# Building a nanobody interface around a loop tryptophan

A tryptophan, with its broad indole ring, sits in a loop of our target, a phosphotyrosine protein phosphatase I domain-containing protein from Chloroflexota. The starting nanobody meets this residue, the neighbouring loops and a nearby helix.

Target sequence: MACYPGTCLPFVTCYDPNGGSTFMANILIVCTANICRSPVAEAILRDRLSNQGLDGWQVGSAGTWASAGQLASYYSVEIMAEQDLDITGHTSKPVDDKLLGESDLILCMELGHVEALKTEFPQYTSRIYPLSEMTGQLYSIHDPYGEPRPAYEKMVAELTQLIEDGLPRIIKLARNNEEKRLDGKGD

Starting nanobody: QVQLVESGGGLVQAGGSLRLSCAASGRTDGIYGMGWYRQAPGKQRELVAAIANDGFARYGDFVKGRFTISRGNAKNTVYLQMNSLSVEDTAVYYCAATRSYFFGARFGSRSGSYYWGQGTQVTVSS

Modelled complex:
């Protein structure tokens, strides 16, 4: 009965105008086609953020070479379903200035993605990282496109490990960048 | 610099097939993507197909499954298999290459890292 006048809601929602923005960071995951890797990373990250009580945070994904409207790859869908994560509703979209501008943190599958985005959109440089850097590493995550299912299994396991181990840094960076954006204290 | 040489164009009857080839030579290290564009008389150049180093391919909407892009074993050659050709496919077909991970609409946009071949004529007769 949350709608009656004078009834206290059973949960606390902190809509402090000064603090509310720190609960709603936007994170964008980028790969080439937005069908194999980044939909998987998106779903895993969204799930792990929810486990941390950050349900209000938004996670999306896009591709540097993507066409709009393509479904996630078959093996990615299958493997994620085995882990109780449903990505059948995913549709691919190209990276553009609007998506990047709305994002507080941009996490790329490959070092080449990072370089390309920084070159094309230098105004967002401080928000763009390879996913591997969230654990202190620096490498490109292999694209399993066109390969057999074991390559997709390896990709999912790798993304899961990177996201779980890197989650504290992901949260810290996204929060800091949101604060800088809202305060106007960009570097 | 990078040089791109197309071959395989020519005259073909409607409903027929044609296979285009493009070979890249020169400073080919760092080429990330290669592809094909076409231009009919009086029309703008439009994407036909492109393929990234990881093998992911994308196609212009008009292709509708009739064409297939692939890479050769040396990865400096791309092929375009064109099936079910119609008169509307008549155009000059240009090979293109880029060092940028940001392909598609940006192809040929900002930097000197985009390269073009001389083009090969494809003519489809009724």
């Amino acid at each position: 009965m949350a709608c009656y006048p004078g009834t206290c809601l059973p949960f606390v929602t902190c809509y402090d105008p000064n603090g509310g923005s720190t609960f709603m960071a936007n994170i964008l995951i980028v790969c080439t086609a937005n069908i194999c890797r980044s939909p998987v990373a998106e779903a895993i990250l969204r799930d792990r953020l929810s486990n941390q009580g950050l349900d209000g945070w938004q996670v999306g994904s896009a591709g540097t070479w993507a066409s709009a409207g393509q479904l996630a790859s078959y093996y990615s869908v299958e493997i994620m379903a085995e882990q109780d994560l449903d990505i059948t509703g995913h549709t691919s979209k190209p990276v553009d200035d609007k998506l990047l501008g709305e994002s507080d943190l941009i996490l790329c599958m490959e070092l080449g993605h990072v370089e390309a985005l920084k070159t094309e959109f230098p105004q967002y440089t401080s928000r763009i990282y390879p996913l591997s850097e969230m654990t202190g590493q620096l490498y490109s995550i292999h694209d399993p496109y066109g390969e057999p299912r074991p390559a997709y299994e390896k990709m999912v396991a790798e993304l899961t490990q990177l996201i779980e181990d890197g989650l504290p840094r992901i949260i810290k960076l996204a929060r800091n960048n949101e604060e800088k954006r809202l305060d106007g204290k960009g570097d | 610099q990078v040089q791109l040489v197309e071959s395989g164009g020519g005259l073909v009857q409607a409903g027929g097939s044609l296979r285009l080839s493009c070979a890249a030579s020169g400073r080919t290290d760092g080429i990330y993507g290669m592809g094909w564009y076409r231009q009919a008389p009086g029309k703008q150049r439009e994407l036909v197909a492109a393929i990234a180093n990881d093998g992911f391919a994308r196609y212009g909407d008009f292709v509708k499954g009739r064409f297939t892009i692939s890479r050769g074993n040396a990865k400096n050659t791309v092929y375009l298999q064109m099936n079910s050709l119609s008169v509307e496919d008549t155009a000059v077909y240009y090979c293109a290459a880029t060092r940028s991970y940001f392909f598609g609409a940006r192809f040929g946009s900002r930097s000197g890292s985009y390269y073009w071949g001389q083009g090969t004529q494809v003519t489809v007769s009724s």

All structures and changes in binding described here come from computation, not measurement. Residues are numbered sequentially along each chain, not by an antibody scheme.

The tryptophan is target Trp65, and all three of the binder's complementarity-determining regions (CDRs) touch it. Every mutation is in the binder, and each variant is made from and compared with the parent sequence, meaning the best design so far.

## Ile51Val

Ile51, in CDR2, only grazes target Trp65. Shortening it to valine is expected to leave affinity about the same, and the parent sequence stays. Valine makes equally marginal contact, and the loss of a salt bridge between binder Arg110 and target Glu120 carries no evident cost.

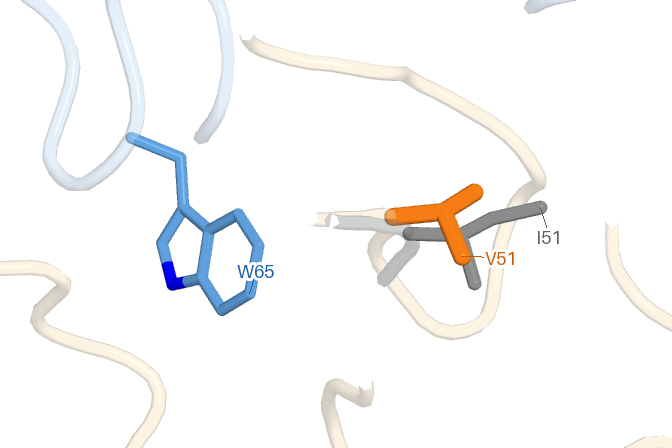
Ile51Val beside target Trp65, with the old side chain gray, the new one orange and the target's residues blue. Only one of the repeated predictions is pictured each time, with dashes for its possible hydrogen bonds; the text follows the consensus of the predictions, so the two can differ.

## Phe56Met

Phe56 of CDR2 rests against target Ala33, Ile35 and Tyr145. With methionine here, the variant is expected to be a weaker binder and is set aside. Its pose is uncertain, but a flexible chain may cover this nonpolar patch less well than a flat ring.

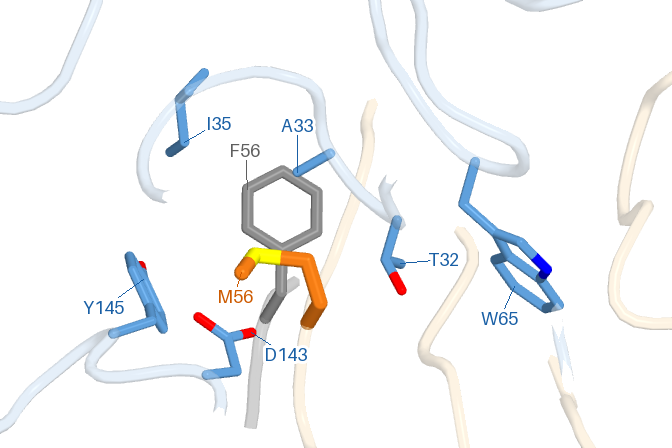
Phe56Met among target residues including Ala33, Ile35 and Tyr145.

## Tyr32Ile

In CDR1, Tyr32 lies against target Trp65 and hydrogen-bonds to target Thr32. Substituting isoleucine is predicted to destabilize the complex greatly, so tyrosine stays. No reliable structure emerges, though a shorter, branched side chain plausibly fails to replace the aromatic contact with the indole.

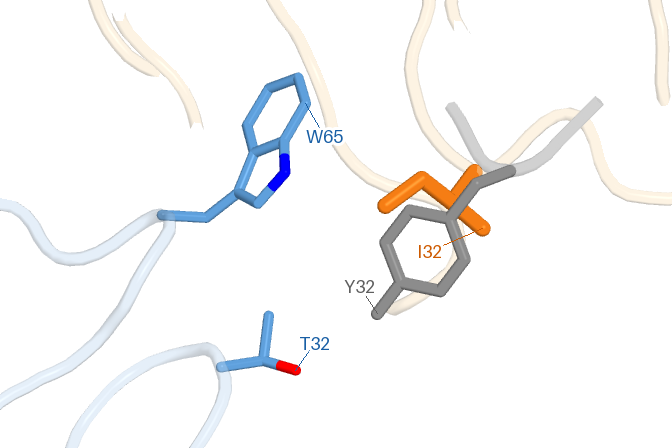
Tyr32Ile with target Thr32 and Trp65.

## Ala52Phe

Ala52 of CDR2 sets its methyl group against target Trp65. Enlarging it to phenylalanine is expected to reduce affinity, and the mutation is dropped. The new ring cannot be placed with confidence; there may be too little room for it beside the tryptophan.

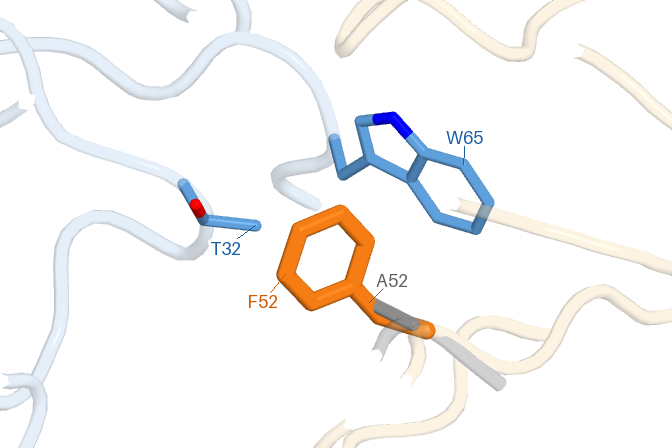
Ala52Phe near target Thr32 and Trp65.

## Arg58Met/Phe102Lys

Arg58 in CDR2 hydrogen-bonds to the backbone of target Ala66, while Phe102 in CDR3 nestles among target Thr64, Val95, Leu117 and Phe121. With methionine and lysine in their places, the modelled interface deteriorates, and neither is kept. The new contacts are unresolved. Burying a charge in a largely hydrophobic pocket is probably costly, but losing the arginine could also contribute.

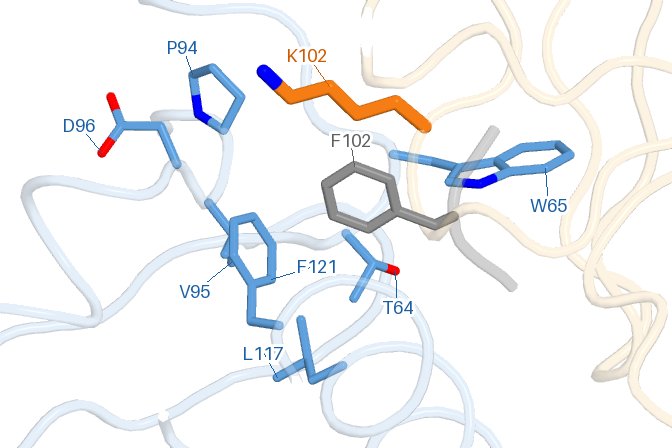
Phe102Lys among target residues including Thr64, Val95, Leu117 and Phe121.

## Phe103Met

Phe103 of CDR3 leans on target Trp65. Methionine at this position is predicted to destabilize the complex, leaving the parent sequence unchanged. Without a dependable pose, we can only suggest that its flexibility gives the indole a less well-defined surface to rest on.

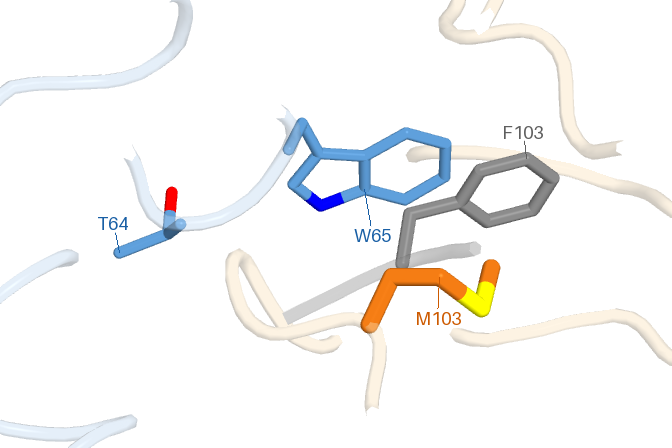
Phe103Met beside target Thr64 and Trp65.

## Phe102Tyr/Phe103Ile

Phe102, in the pocket lined by target Val95, Leu117 and Phe121, gains a hydroxyl, while Phe103, against target Trp65, becomes isoleucine. The pair is expected to enhance affinity greatly, and this variant becomes the parent sequence.

Tyr102 keeps the pocket contacts, reaches target Glu120 and hydrogen-bonds to the backbone of target Val95. Ile103 still touches the tryptophan and forms a backbone-to-backbone hydrogen bond with target Thr64. Elsewhere, binder Arg58 meets target Pro94 and the backbone of binder Tyr59 bonds to target Ser67, while some contacts vanish, including the bond from binder Tyr32 to target Thr32. The new hydrogen bonds may seat the loops better, but neither mutation can be credited alone.

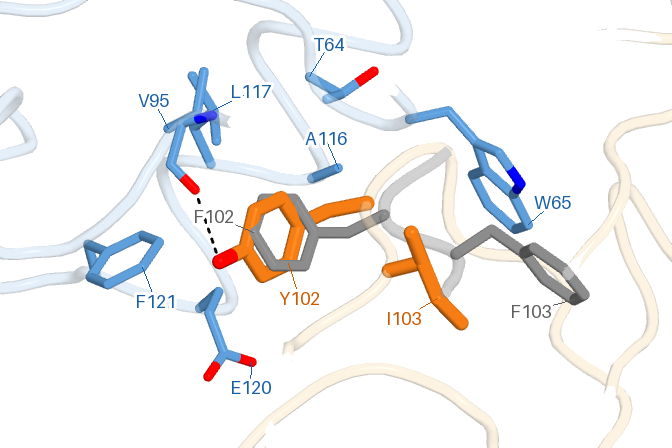
Phe102Tyr/Phe103Ile with target residues including Thr64, Trp65, Val95 and Glu120.

## Ala52Phe/Tyr101Asp

Ala52 touches target Trp65; Tyr101 of CDR3 covers Gly112 and His113 on the target helix, its backbone bonding to target Thr64. Changing them to phenylalanine and aspartate is expected to reduce affinity sharply, and both are discarded. The arrangement is uncertain. Ala52Phe is already unfavorable alone, and aspartate may add repulsion from nearby target Glu110.

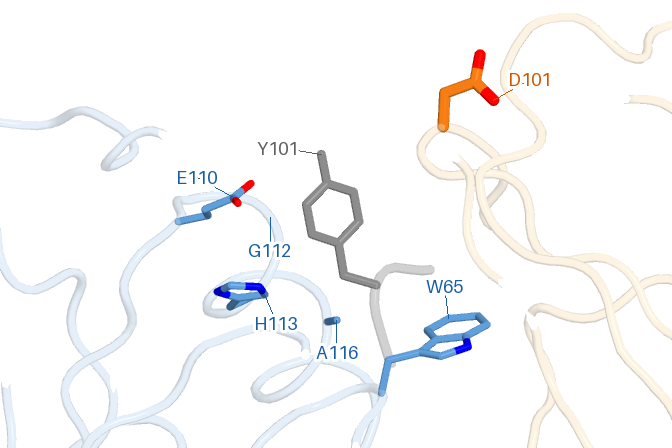
Tyr101Asp, laid onto the earlier design's pose, near target Glu110, Gly112 and His113.

## Phe107Gly

Phe107 in CDR3 has no consistent contact with the target. When it is reduced to glycine, the modelled interface improves, and the mutation joins the parent sequence. Gly107 only brushes target Glu120, so contacts do not explain the gain. Glycine's backbone freedom may help the loop settle.

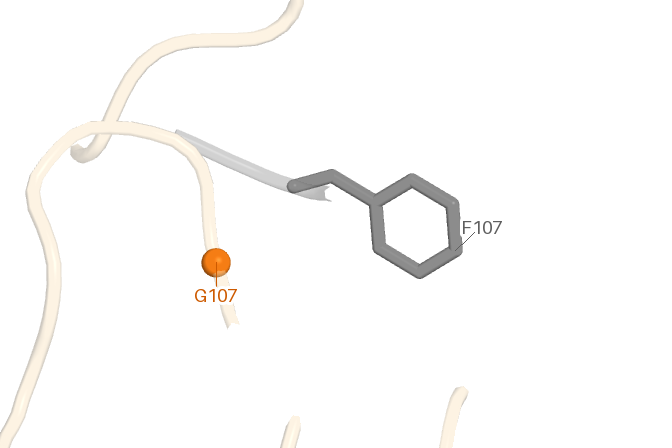
Phe107Gly, with no target residue close enough to draw.

## Ala50Trp

Ala50 of CDR2 sits against target Trp65 and now also hydrogen-bonds to it through its own backbone. The tryptophan variant is expected to be a much weaker binder and is not retained. No trustworthy pose results; a second indole probably competes for the space that the target's tryptophan occupies.

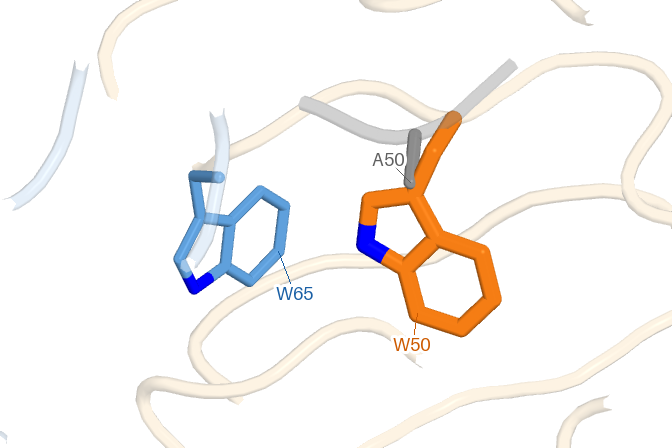
Ala50Trp next to target Trp65.

## Ala52Asn

Ala52, still against target Trp65, now becomes asparagine. This is predicted to stabilize the complex, and it is carried forward. Asn52 keeps the tryptophan contact, and binder Asp54 no longer lies close to the like-charged target Asp143. A modest side chain may fit where phenylalanine does not, and the eased repulsion could also help.

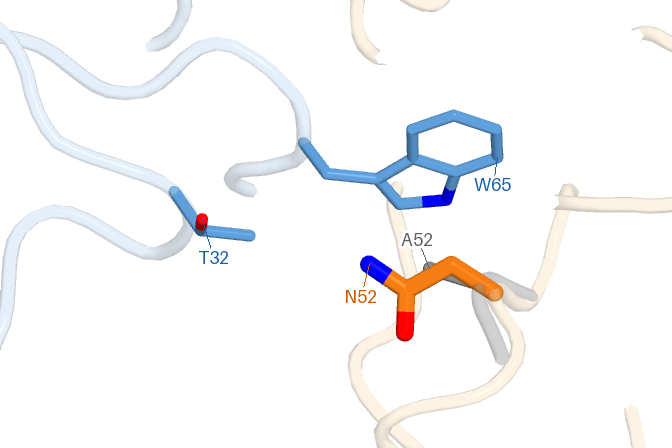
Ala52Asn with target Thr32 and Trp65.

## Arg58Asn/Tyr102His

Arg58 now stretches across target Trp65, Ala66 and Pro94, while Tyr102 fills its pocket and bonds to target Val95. On changing them to asparagine and histidine, the modelled interface deteriorates markedly, so the parent sequence stands.

Asn58 bonds to the backbone of target Ala66 but gives up the packing. His102 loses target Val95 and Glu120, and binder Ala50 loses its bond to the tryptophan. Both replacements may be too short, though their effects cannot be separated.

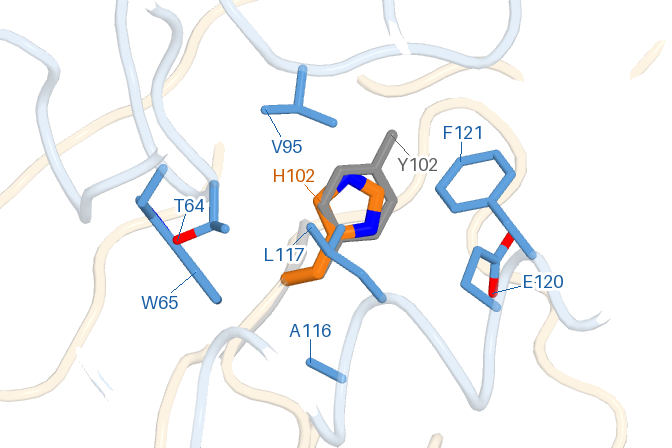
Tyr102His among target residues including Thr64, Val95, Leu117 and Phe121.

## Tyr59Pro/Ser109Phe

The backbone of Tyr59 in CDR2 hydrogen-bonds to target Ser67, and Ser109 in CDR3 holds target Glu120 through both backbone and side chain. Introducing proline and phenylalanine is expected to reduce affinity, and neither is adopted. Both make only glancing contact, and binder Ala50 again loses its bond to the tryptophan. Proline lacks an amide hydrogen and phenylalanine a hydroxyl, so either could be responsible.

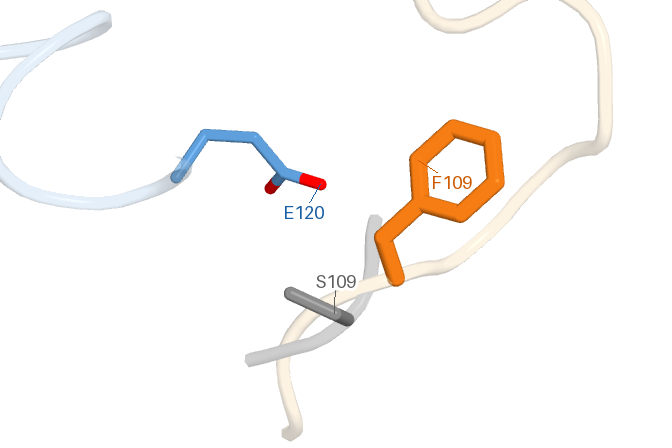
Ser109Phe beside target Glu120.

## Ser100Ile/Ser109His

Within CDR3, Ser100 lightly touches target Trp65 and Ala116, and Ser109 bonds to target Glu120. Swapping in isoleucine and histidine is predicted to destabilize the complex severely, so both serines remain. The contacts cannot be read reliably. Extra bulk at either site might distort the loop or disturb its hold on the glutamate.

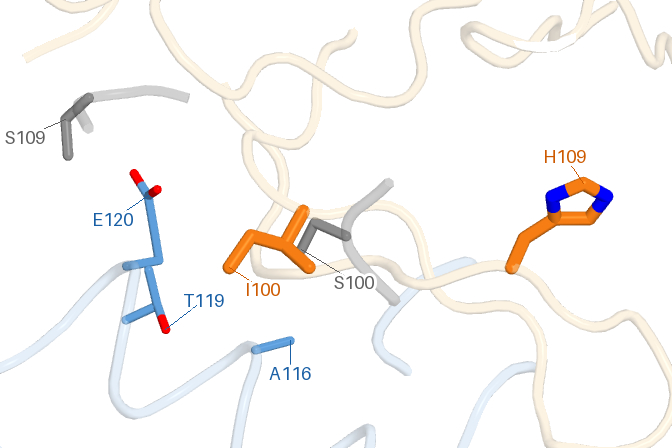
Ser100Ile/Ser109His with target Ala116, Thr119 and Glu120.

## Tyr101Lys

Tyr101 lies on target Gly112 and His113, with a backbone bond to target Thr64. The lysine variant is expected to bind about as well, and the parent sequence is kept. Lys101 preserves these contacts and adds a salt bridge to target Glu110, while binder Ala57 loses its backbone bond to target Ser67. That loss, or the cost of stripping water from the charges, may cancel the gain.

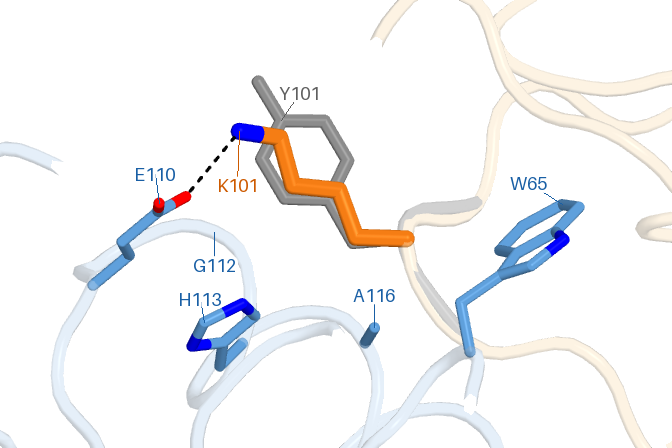
Tyr101Lys near target residues including Glu110, Gly112 and His113.

## Ile103Trp

Ile103 touches target Trp65 and pairs its backbone with that of target Thr64. Tryptophan here is expected to reduce affinity substantially, so isoleucine stays.

Trp103 still meets the target's indole, but the backbone pairing is gone. Binder Ala50 and Phe56 lose their hydrogen bonds to target Trp65 and binder Thr98 loses its packing there, although binder Tyr101 regains a backbone bond to it. The large ring seems to disrupt the fit all around the target's tryptophan.

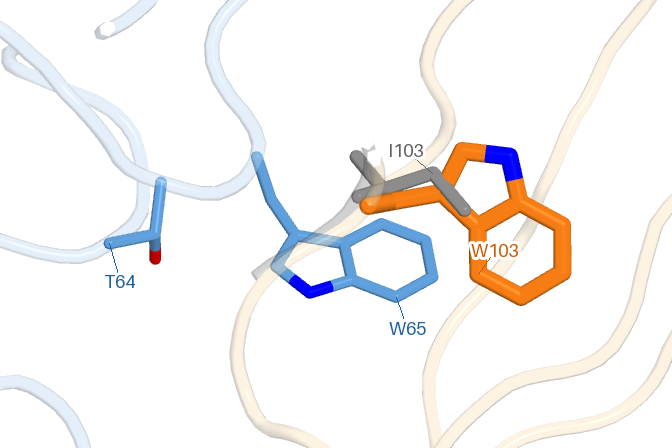
Ile103Trp beside target Thr64 and Trp65.

## Tyr32Phe

Tyr32 now rests on target Trp65 without its original bond to target Thr32. Removing its hydroxyl leaves the modelled interface essentially unchanged, and tyrosine is retained. Phe32 makes the same contact. Taken with Tyr32Ile, this suggests that the ring is the useful part.

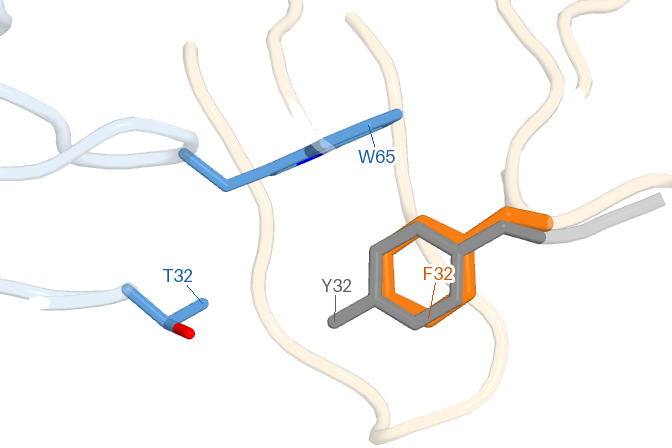
Tyr32Phe with target Thr32 and Trp65.

## Arg58Lys/Tyr102Phe

Arg58 spans target Trp65, Ala66 and Pro94, and Tyr102 bonds to the backbone of target Val95. With lysine and phenylalanine instead, the nanobody is expected to be a far weaker binder, and the pair is dropped.

Lys58 no longer reaches the proline, and Phe102 keeps its packing but lacks the hydrogen bond. Binder Ala50 and Tyr59 lose backbone bonds to the target, and binder Thr98 its tryptophan contact. Preserving charge and aromaticity is apparently insufficient: the guanidinium, the hydroxyl or both may matter.

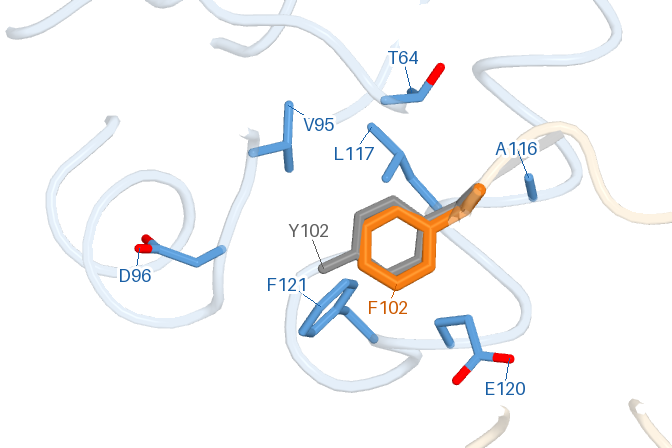
Tyr102Phe among target residues including Val95, Leu117, Glu120 and Phe121.

## The resulting design

The best design overall is Ala52Asn/Phe102Tyr/Phe103Ile/Phe107Gly. It is expected to be a much stronger binder than the starting nanobody, and its interface is modelled with confidence.

Final sequence: QVQLVESGGGLVQAGGSLRLSCAASGRTDGIYGMGWYRQAPGKQRELVAAINNDGFARYGDFVKGRFTISRGNAKNTVYLQMNSLSVEDTAVYYCAATRSYYIGARGGSRSGSYYWGQGTQVTVSS

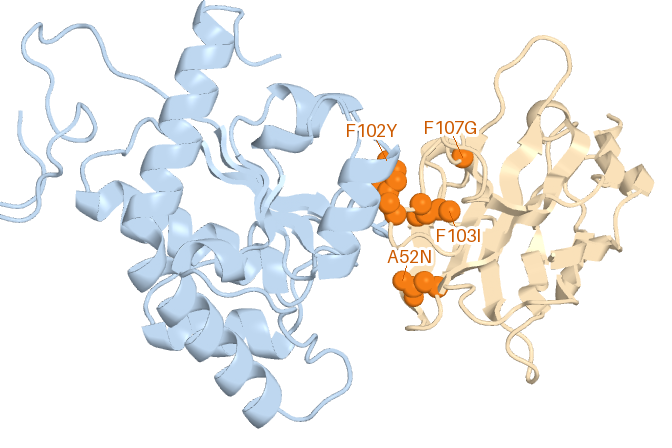
The whole final complex, with the target pale blue, the binder pale orange and side chains that differ from the start as orange spheres.

## What this target wants from a binder

The predictions favor a close fit around target Trp65: an aromatic ring at binder position 32, a small residue at 50, a modest one such as asparagine at 52, and isoleucine at 103 alongside Tyr102. Backbone hydrogen bonds from CDR2 and CDR3 to target Thr64, Trp65 and Ser67 complete that fit.

Further out, they favor binder Phe56 against target Ala33 and Tyr145, binder Tyr102 in the hydrophobic pocket with its hydroxyl on target Val95, and binder Arg58 reaching target Pro94. The last two are only ever changed within double mutations, as is binder Ser109, which holds target Glu120. Glycine is preferred to phenylalanine at binder position 107, while 101 accepts tyrosine or lysine.

The predictions disfavor tryptophan at binder position 50 or 103, phenylalanine at 52, isoleucine at 32 and methionine at 56 or 103. More tentatively, since the evidence comes from pairs, they argue against proline at 59, an acid at 101, a charge at 102 and added bulk at 100 or 109.